# A minibinder against archaeal Rpo5, swap by swap

The starting design is a 93-residue minibinder that rests helices 1 and 2 against Rpo5, a subunit of archaeal DNA-directed RNA polymerase.

Starting design: SSLRELILRFFGFAIKFYLYIRKLYRGSSSYRKVLRQARRSLLNRFADNIRDKAREFGLSPSEVEETIRRYSRALSNGLKNGNYSAESIADSA

Target: MPKPFKFDVLKHEFVPRHEIMSEEEVEELQEEYDISKEQLPRILNTDPGALSVRARPGDVLRITRKSDTAGQATAYRLCVEASDA

Structure prediction before any mutation:
């Protein structure tokens, strides 16, 4: 079995759910909050969450975790290259 | 469970992830830069997890930041120096 030992970061207690957003979803996000992608907080493509979904630079990730106060907390980040600029 | 148990579980995760990244980028011209950034990502995740769990352990804001500072330094140094034992790293904090 090739790569039977892929690191199971998707199921780790310290990594919340990450999803790559579609272009349509990104457009809706930008419109709803009146922002551009360049205003989003960054996440490196070598981050455990970014790797768990194989995100590429330029992807926008939706990050969801359970919150006792809000029931669910959602954050959005722009994936960027891990190397030095 | 206890704060130490949380830290040990996180350090175990961090070590496995770091070694995975090291294996993945071995031979790359960006190897050293990627490892540095992987350590930074892990330290950010550590801080996030400690802050998220602070209420569970009754920590004051200053205790949270001191915990993050101590154990982040230990984790960073451990990974840089090839110390791949969660317990040993935590004891060095």
């Amino acid at each position: 079995m090739p790569k039977p030992f892929k690191f199971d970061v998707l199921k780790h207690e310290f990594v919340p759910r990450h999803e790559i957003m579609s272009e349509e979803e990104v457009e809706e996000l930008q419109e709803e909050y009146d922002i551009s992608k360049e205003q989003l907080p960054r996440i490196l493509n070598t981050d455990p969450g970014a790797l768990s979904v194989r995100a590429r630079p330029g992807d926008v990730l939706r990050i969801t975790r359970k919150s006792d106060t809000a029931g669910q907390a959602t954050a959005y980040r722009l994936c960027v290259e891990a190397s030095d600029a | 469970s206890s704060l130490r148990e949380l830290i040990l579980r996180f350090f175990g995760f961090a070590i496995k992830f770091y070694l995975y990244i090291r294996k993945l980028y071995r031979g790359s011209s960006s190897y050293r830069k990627v490892l540095r950034q992987a350590r930074r990502s892990l330290l950010n995740r550590f801080a996030d997890n400690i802050r998220d769990k602070a209420r569970e352990f009754g920590l004051s804001p200053s205790e949270v930041e001191e915990t993050i500072r101590r154990y982040s330094r230990a984790l960073s140094n451990g990974l840089k120096n090839g110390n791949y034992s969660a317990e040993s790293i935590a004891d060095s904090a």

On helix 1, binder L6, R9, F10 and F13 gather around F14 in a target loop, while binder F17 meets target F7, P48 and L51. Helix 2 is more polar, pairing binder R45 with target D47 and binder D52 with target R65. All structures and outcomes here are computed, and none has been checked by experiment.

Each trial alters the working design, the best so far. Swaps always refer to binder residues.

## Trial 1

Q: Binder R32 and L43, on helix 2, make no lasting target contact. What do R32E and L43A do?

A: The pair comes out ahead in the prediction and enters the working design. Neither new residue engages the target, so contacts do not explain the gain.

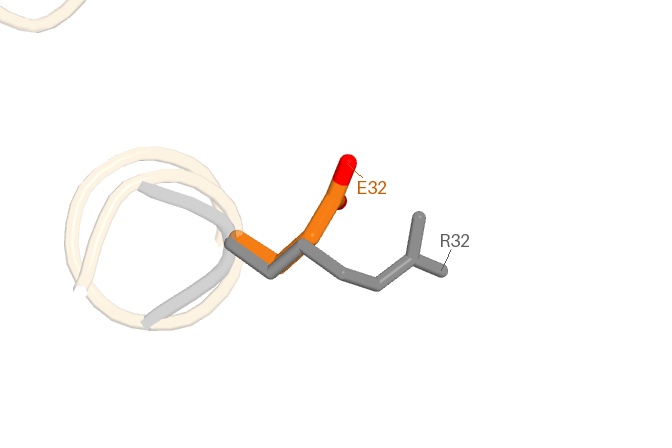
R32E with the old binder overlaid on the new pose, old side chain gray and new orange; target residues, otherwise blue, are too distant to appear. Here and below, any dashes link polar atoms that lie close in one sampled model; a bond that most other predictions lack is treated as absent in the text.

## Trial 2

Q: Binder N44, on helix 2, only grazes target L44. How does N44D fare?

A: Predicted binding is essentially unchanged, and the swap is not kept. The aspartate has no stable contact. Binder R45 loses its hydrogen bond to target H18 and sits near the similarly charged target R77, apparently at little cost.

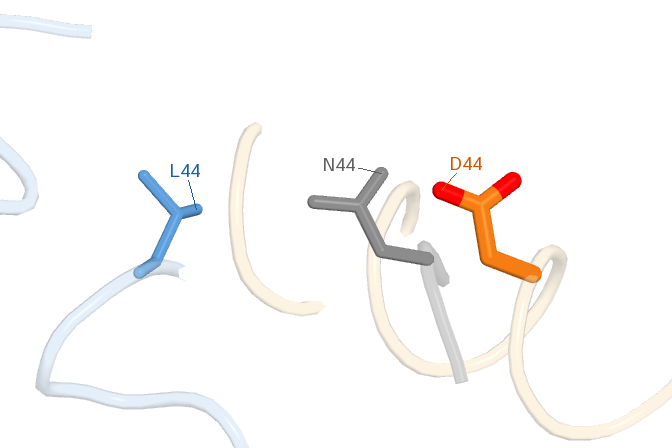
N44D beside target L44.

## Trial 3

Q: On helix 2, binder R45 bonds with target H18 and D47, while binder N49 touches target F14 and hydrogen-bonds to its backbone. What follows from R45E with N49D?

A: The pair is predicted to be severely damaging, and no reliable binding arrangement emerges. Glutamate may repel target D47, and aspartate cannot donate a hydrogen bond as asparagine does, but their effects cannot be separated.

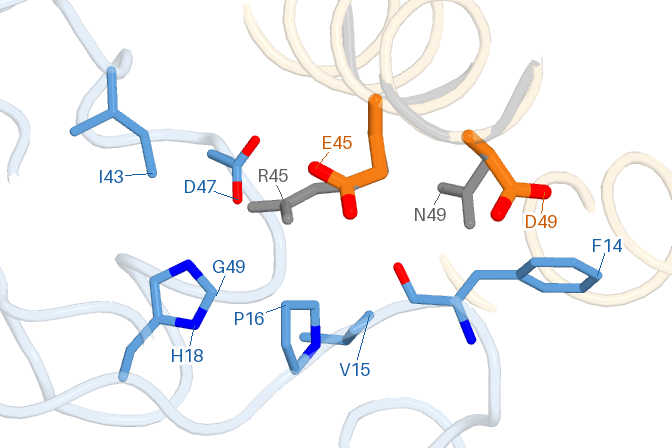
R45E and N49D overlaid on the earlier pose, near target F14, H18 and D47.

## Trial 4

Q: Binder F10, on helix 1, lies against target F14. What does F10L do?

A: It is expected to reduce affinity. Leucine still reaches target F14, but probably fits its ring less well than another aromatic side chain does.

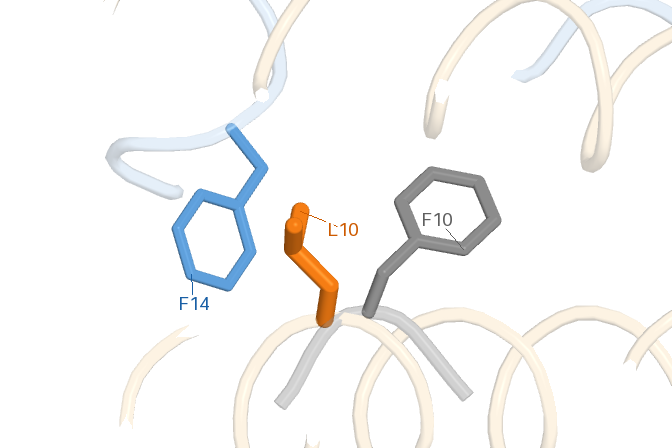
F10L beside target F14.

## Trial 5

Q: Binder R9 forms a salt bridge with target E13 and, like binder N49, touches target F14. What happens with R9V and N49L?

A: The variant falls far behind in the prediction and cannot be placed confidently on the target. Neither nonpolar replacement can supply the earlier salt bridge or hydrogen bond, and either loss could be responsible.

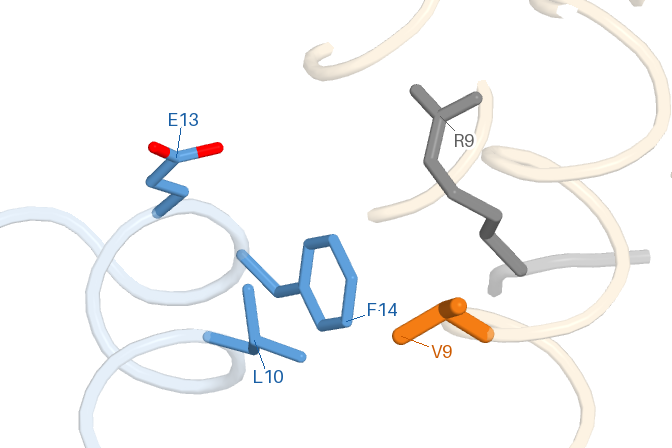
R9V with target L10, E13 and F14.

## Trial 6

Q: Binder D52, on helix 2, pairs with target R65. What is the effect of D52Y?

A: It is predicted to be tolerated, but the working design keeps aspartate. Tyrosine lies against target R65 and hydrogen-bonds to the backbone of target K66, which may offset the lost salt bridge.

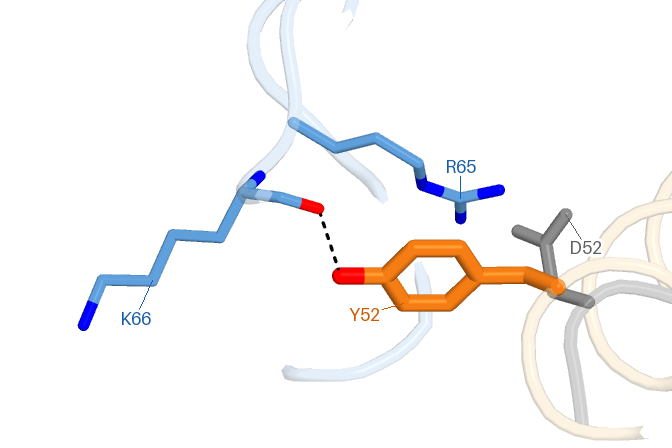
D52Y with target R65 and K66.

## Trial 7

Q: Binder D48, on helix 2, makes a salt bridge with target R77. How does D48P compare?

A: Predicted binding is reduced. Proline finds no steady partner, and binder S41 leaves target D47, despite new contacts elsewhere. Besides removing the charge, proline probably disturbs the helix, since it lacks a backbone amide hydrogen.

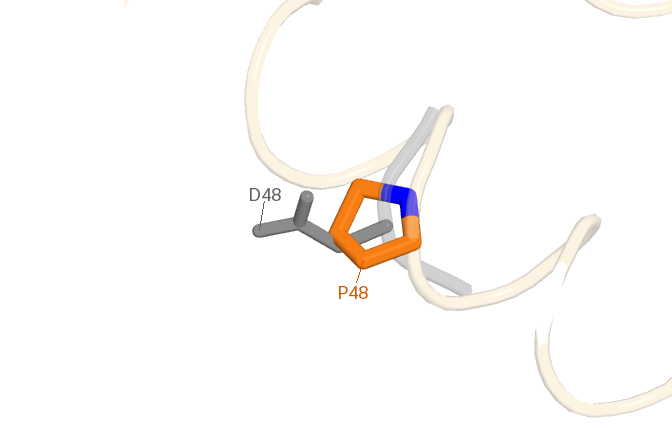
D48P with the old binder overlaid on the new pose and no target residue in range.

## Trial 8

Q: Binder R9 contacts target E13 and F14, and binder R40, on helix 2, rests on target L44. What do R9K and R40M do?

A: Together they are expected to reduce affinity. Lysine preserves the salt bridge and packing, while methionine only brushes target L44. That looser contact may be the cost, though lysine's different geometry could also contribute.

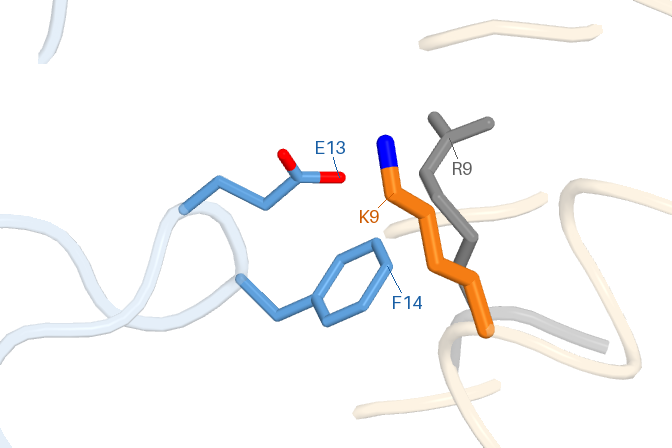
R9K with target E13 and F14.

## Trial 9

Q: On helix 2, binder Q37 touches target T46 and A82, with a backbone hydrogen bond to the former, and binder N49 bonds to target F14. What about Q37N with N49Y?

A: This variant is inferior by the score. Binder N37 retains its predecessor's contacts. The tyrosine touches target F14 without the hydrogen bond, and binder L6 loses that ring. This points toward N49Y without isolating it.

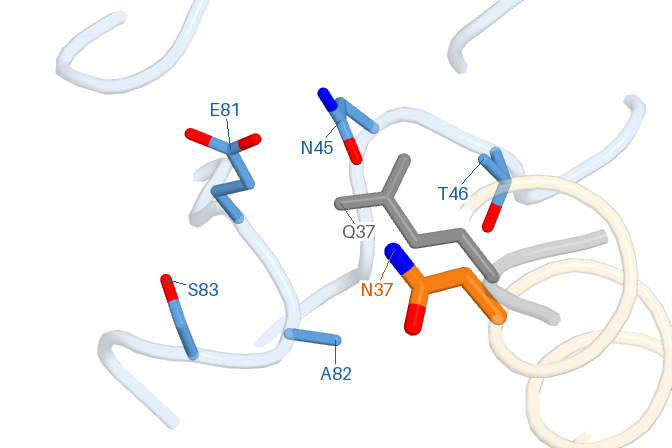
Q37N among target N45, T46, E81, A82 and S83.

## Trial 10

Q: Binder F13, on helix 1, nestles among target H12, F14, V15 and P48, while binder D48 pairs with target R77. How do F13Y and D48E fare?

A: They come out behind in the prediction. Glutamate keeps the salt bridge. Tyrosine gains a hydrogen bond to the backbone of target V9 but loses target P48. The hydroxyl may displace the ring, although the longer acid could share the blame.

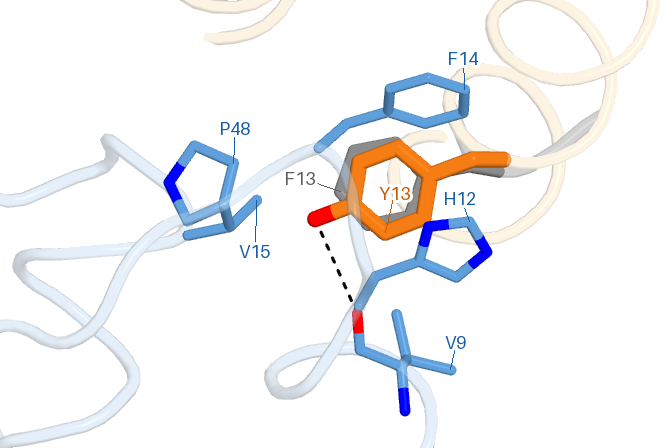
F13Y among target V9, H12, F14, V15 and P48.

## Trial 11

Q: The ring of binder F10 meets target F14. What does F10D do?

A: Predicted binding is sharply reduced, with no dependable placement on the target. A short, charged side chain probably leaves target F14 poorly covered and is costly to bury.

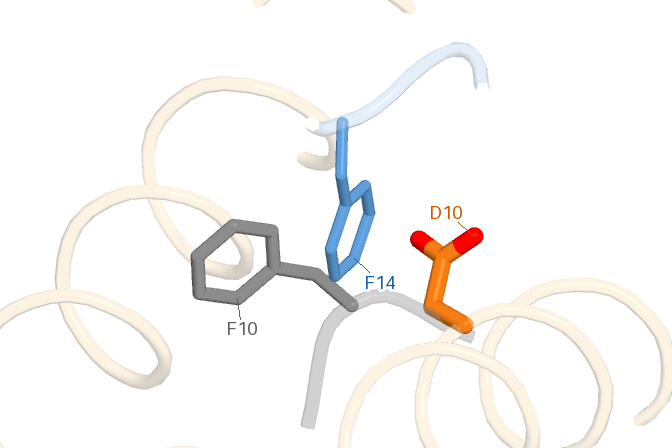
F10D beside target F14.

## Trial 12

Q: Binder L6, on helix 1, touches target F14, and binder R45 bonds with target H18 and D47. What follows from L6V with R45Q?

A: The combination is predicted to be damaging. Valine still meets target F14. Glutamine touches target P48 and hydrogen-bonds to target D47, which loses contact with binder S41. Glutamine may not make up for arginine's interactions, or valine may pack less fully.

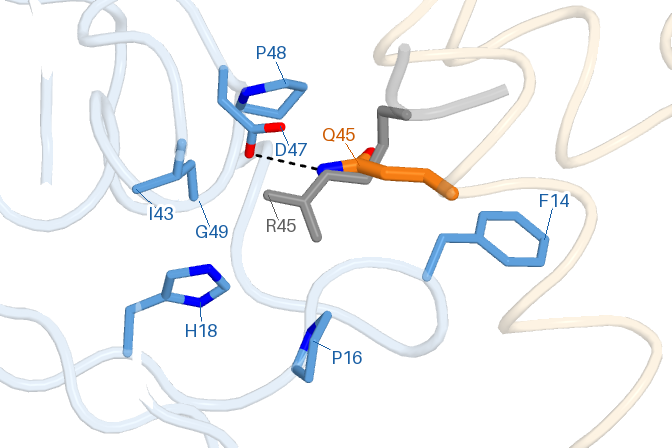
R45Q with nearby target residues, including H18, D47 and P48.

## Trial 13

Q: Binder F10 sits against target F14, and binder A38, on helix 2, skims target T46. What happens with F10N and A38I?

A: The pair is expected to reduce affinity greatly. Asparagine still contacts target F14 and isoleucine settles on target T46, but the binder shifts. Binder F17 gains contacts while binder F13 loses target F14. Losing the ring at binder position 10 is a plausible cause, given trials 4 and 11, though A38I is not cleared.

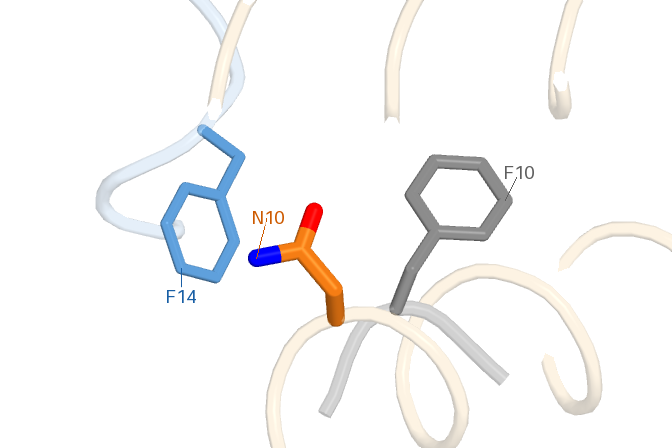
F10N beside target F14.

## Trial 14

Q: Binder L24, on helix 1, has no regular target partner, while binder N49 bonds to the backbone of target F14. How do L24K and N49F compare?

A: Predicted binding is reduced. Lysine stays off the target. Phenylalanine touches target F14 but cannot make the hydrogen bond. Binder L6 also loses target F14, and binder Y20 loses target F5. The resemblance to trial 9 suggests that a ring at binder position 49 crowds this patch.

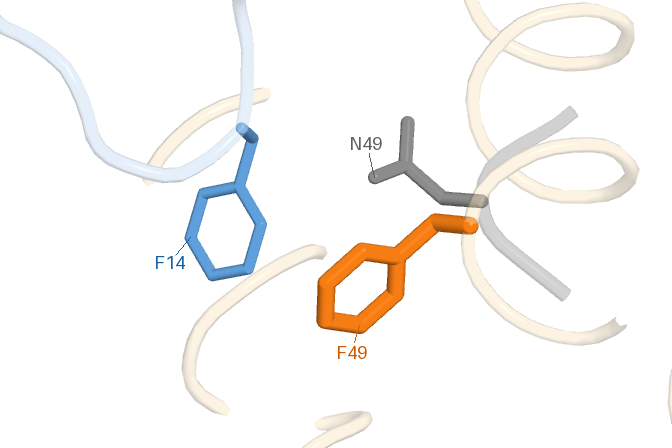
N49F beside target F14.

## Trial 15

Q: Binder D48 pairs its charge with target R77. What is the effect of D48W?

A: It is expected to enhance affinity and joins the working design. Tryptophan lies against target I43 and R77. Its broad ring suits both a nonpolar side chain and arginine's flat charged group, which probably outweighs the lost salt bridge.

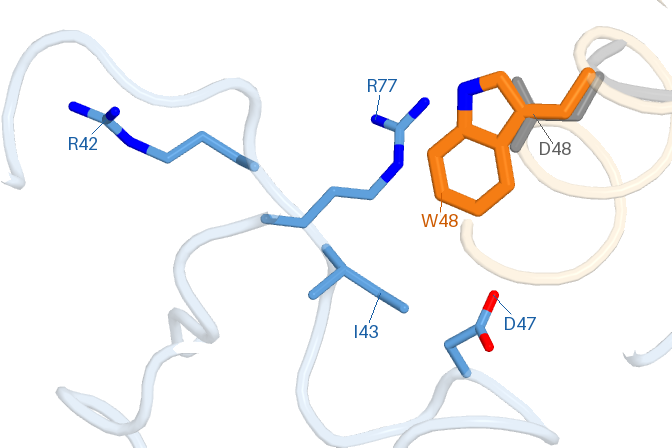
D48W with target R42, I43, D47 and R77.

## Trial 16

Q: Binder L35, on helix 2, makes no persistent target contact. What does L35A do?

A: Predicted binding stays about level, and the working design retains leucine. Alanine also stays clear of the target, consistent with a minor role in binding.

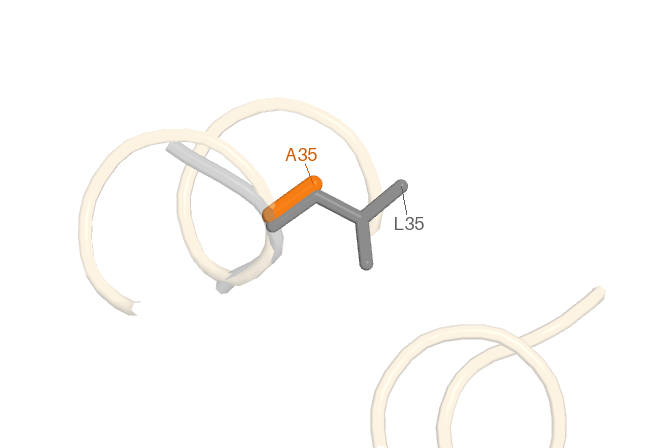
L35A, with no target residue near enough to show.

## Trial 17

Q: Binder F13 contacts target H12, F14, V15 and P48, and binder N49 bonds to target F14. What about F13W with N49F?

A: The variant is far inferior by the score. Tryptophan keeps those contacts and bonds to the backbone of target V9, but the hydrogen bond to target F14 disappears. The binder shifts, and its L6 again loses target F14. Enlarging both residues may overfill this region.

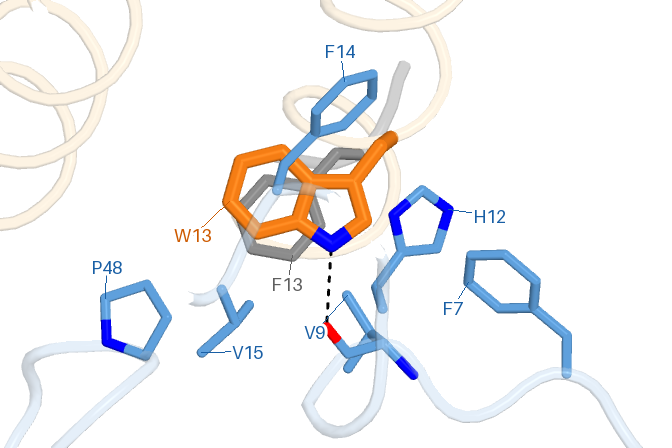
F13W among target F7, V9, H12, F14, V15 and P48.

## Trial 18

Q: Binder R45 bonds with target H18 and D47, and binder W48 covers target I43 and R77. How do R45Y and W48D fare?

A: They are predicted to be advantageous, and both are carried forward. The binder shifts, and its restored D48 has no steady contact. Tyrosine fits against target V15, D47 and P48, hydrogen-bonding to target D47 and the backbone of target G49. This variant differs from the working design after trial 1 only by R45Y, so tyrosine's blend of packing and hydrogen bonding probably supplies the gain.

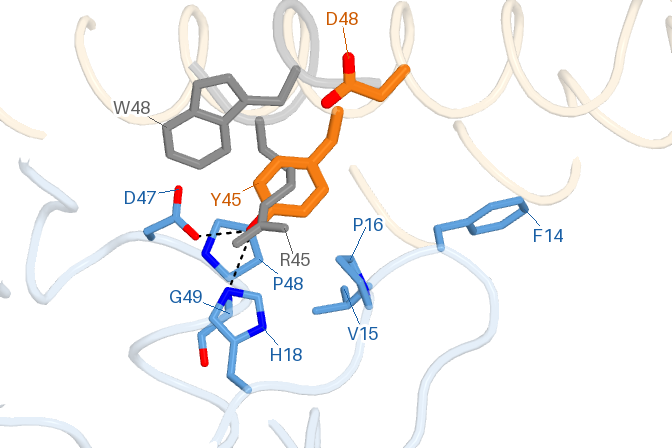
R45Y and W48D with nearby target residues, including V15, D47, P48 and G49.

## Trial 19

Q: Neither binder S1, at the chain's start, nor binder E56, on helix 2, holds a target contact. What do S1Q and E56K do?

A: They are predicted to be tolerated and are not adopted. Both replacements remain outside the interface, which likely explains the lack of change.

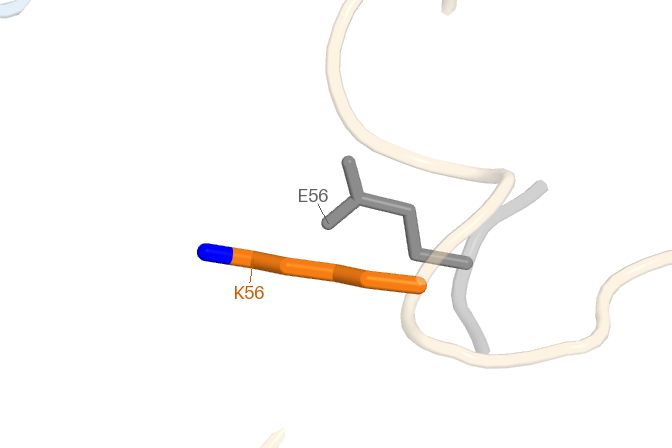
E56K, with no target residue in range.

## What this target wants from a binder

The best design comes from trial 18. It carries R32E, L43A and R45Y, has a confidently modelled interface, and comes out far ahead of the start in the prediction.

Final design: SSLRELILRFFGFAIKFYLYIRKLYRGSSSYEKVLRQARRSLANYFADNIRDKAREFGLSPSEVEETIRRYSRALSNGLKNGNYSAESIADSA

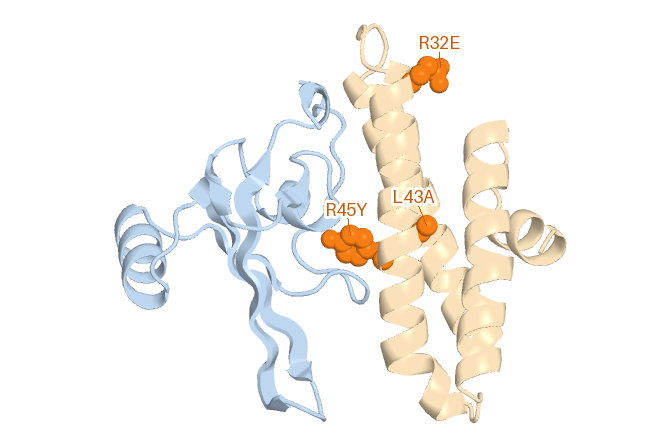
The final complex, with the target pale blue, the binder pale orange and side chains that differ from the start as orange spheres.

The predictions favor a close nonpolar fit around target F14 from binder L6, F10 and F13, with binder F17 extending it to target F7, P48 and L51. The evidence is clearest for phenylalanine at binder position 10, where even leucine falls short. Beside this patch, they favor binder R9 pairing with target E13 and the small amide of binder N49 bonding to the target backbone, although these were only changed alongside other residues.

On helix 2, they favor tyrosine at binder position 45, which both packs and hydrogen-bonds around target D47 to G49. Tryptophan at binder position 48 helps alongside binder R45 but is untested with Y45. Binder position 52 accepts either aspartate or tyrosine against target R65.

The predictions argue against polar residues at binder position 10, proline at 48, and combinations that put acids at 45 and 49, enlarge 13 or place bulky side chains at 49. An added hydrogen bond does not guarantee better predicted binding if the surrounding packing suffers.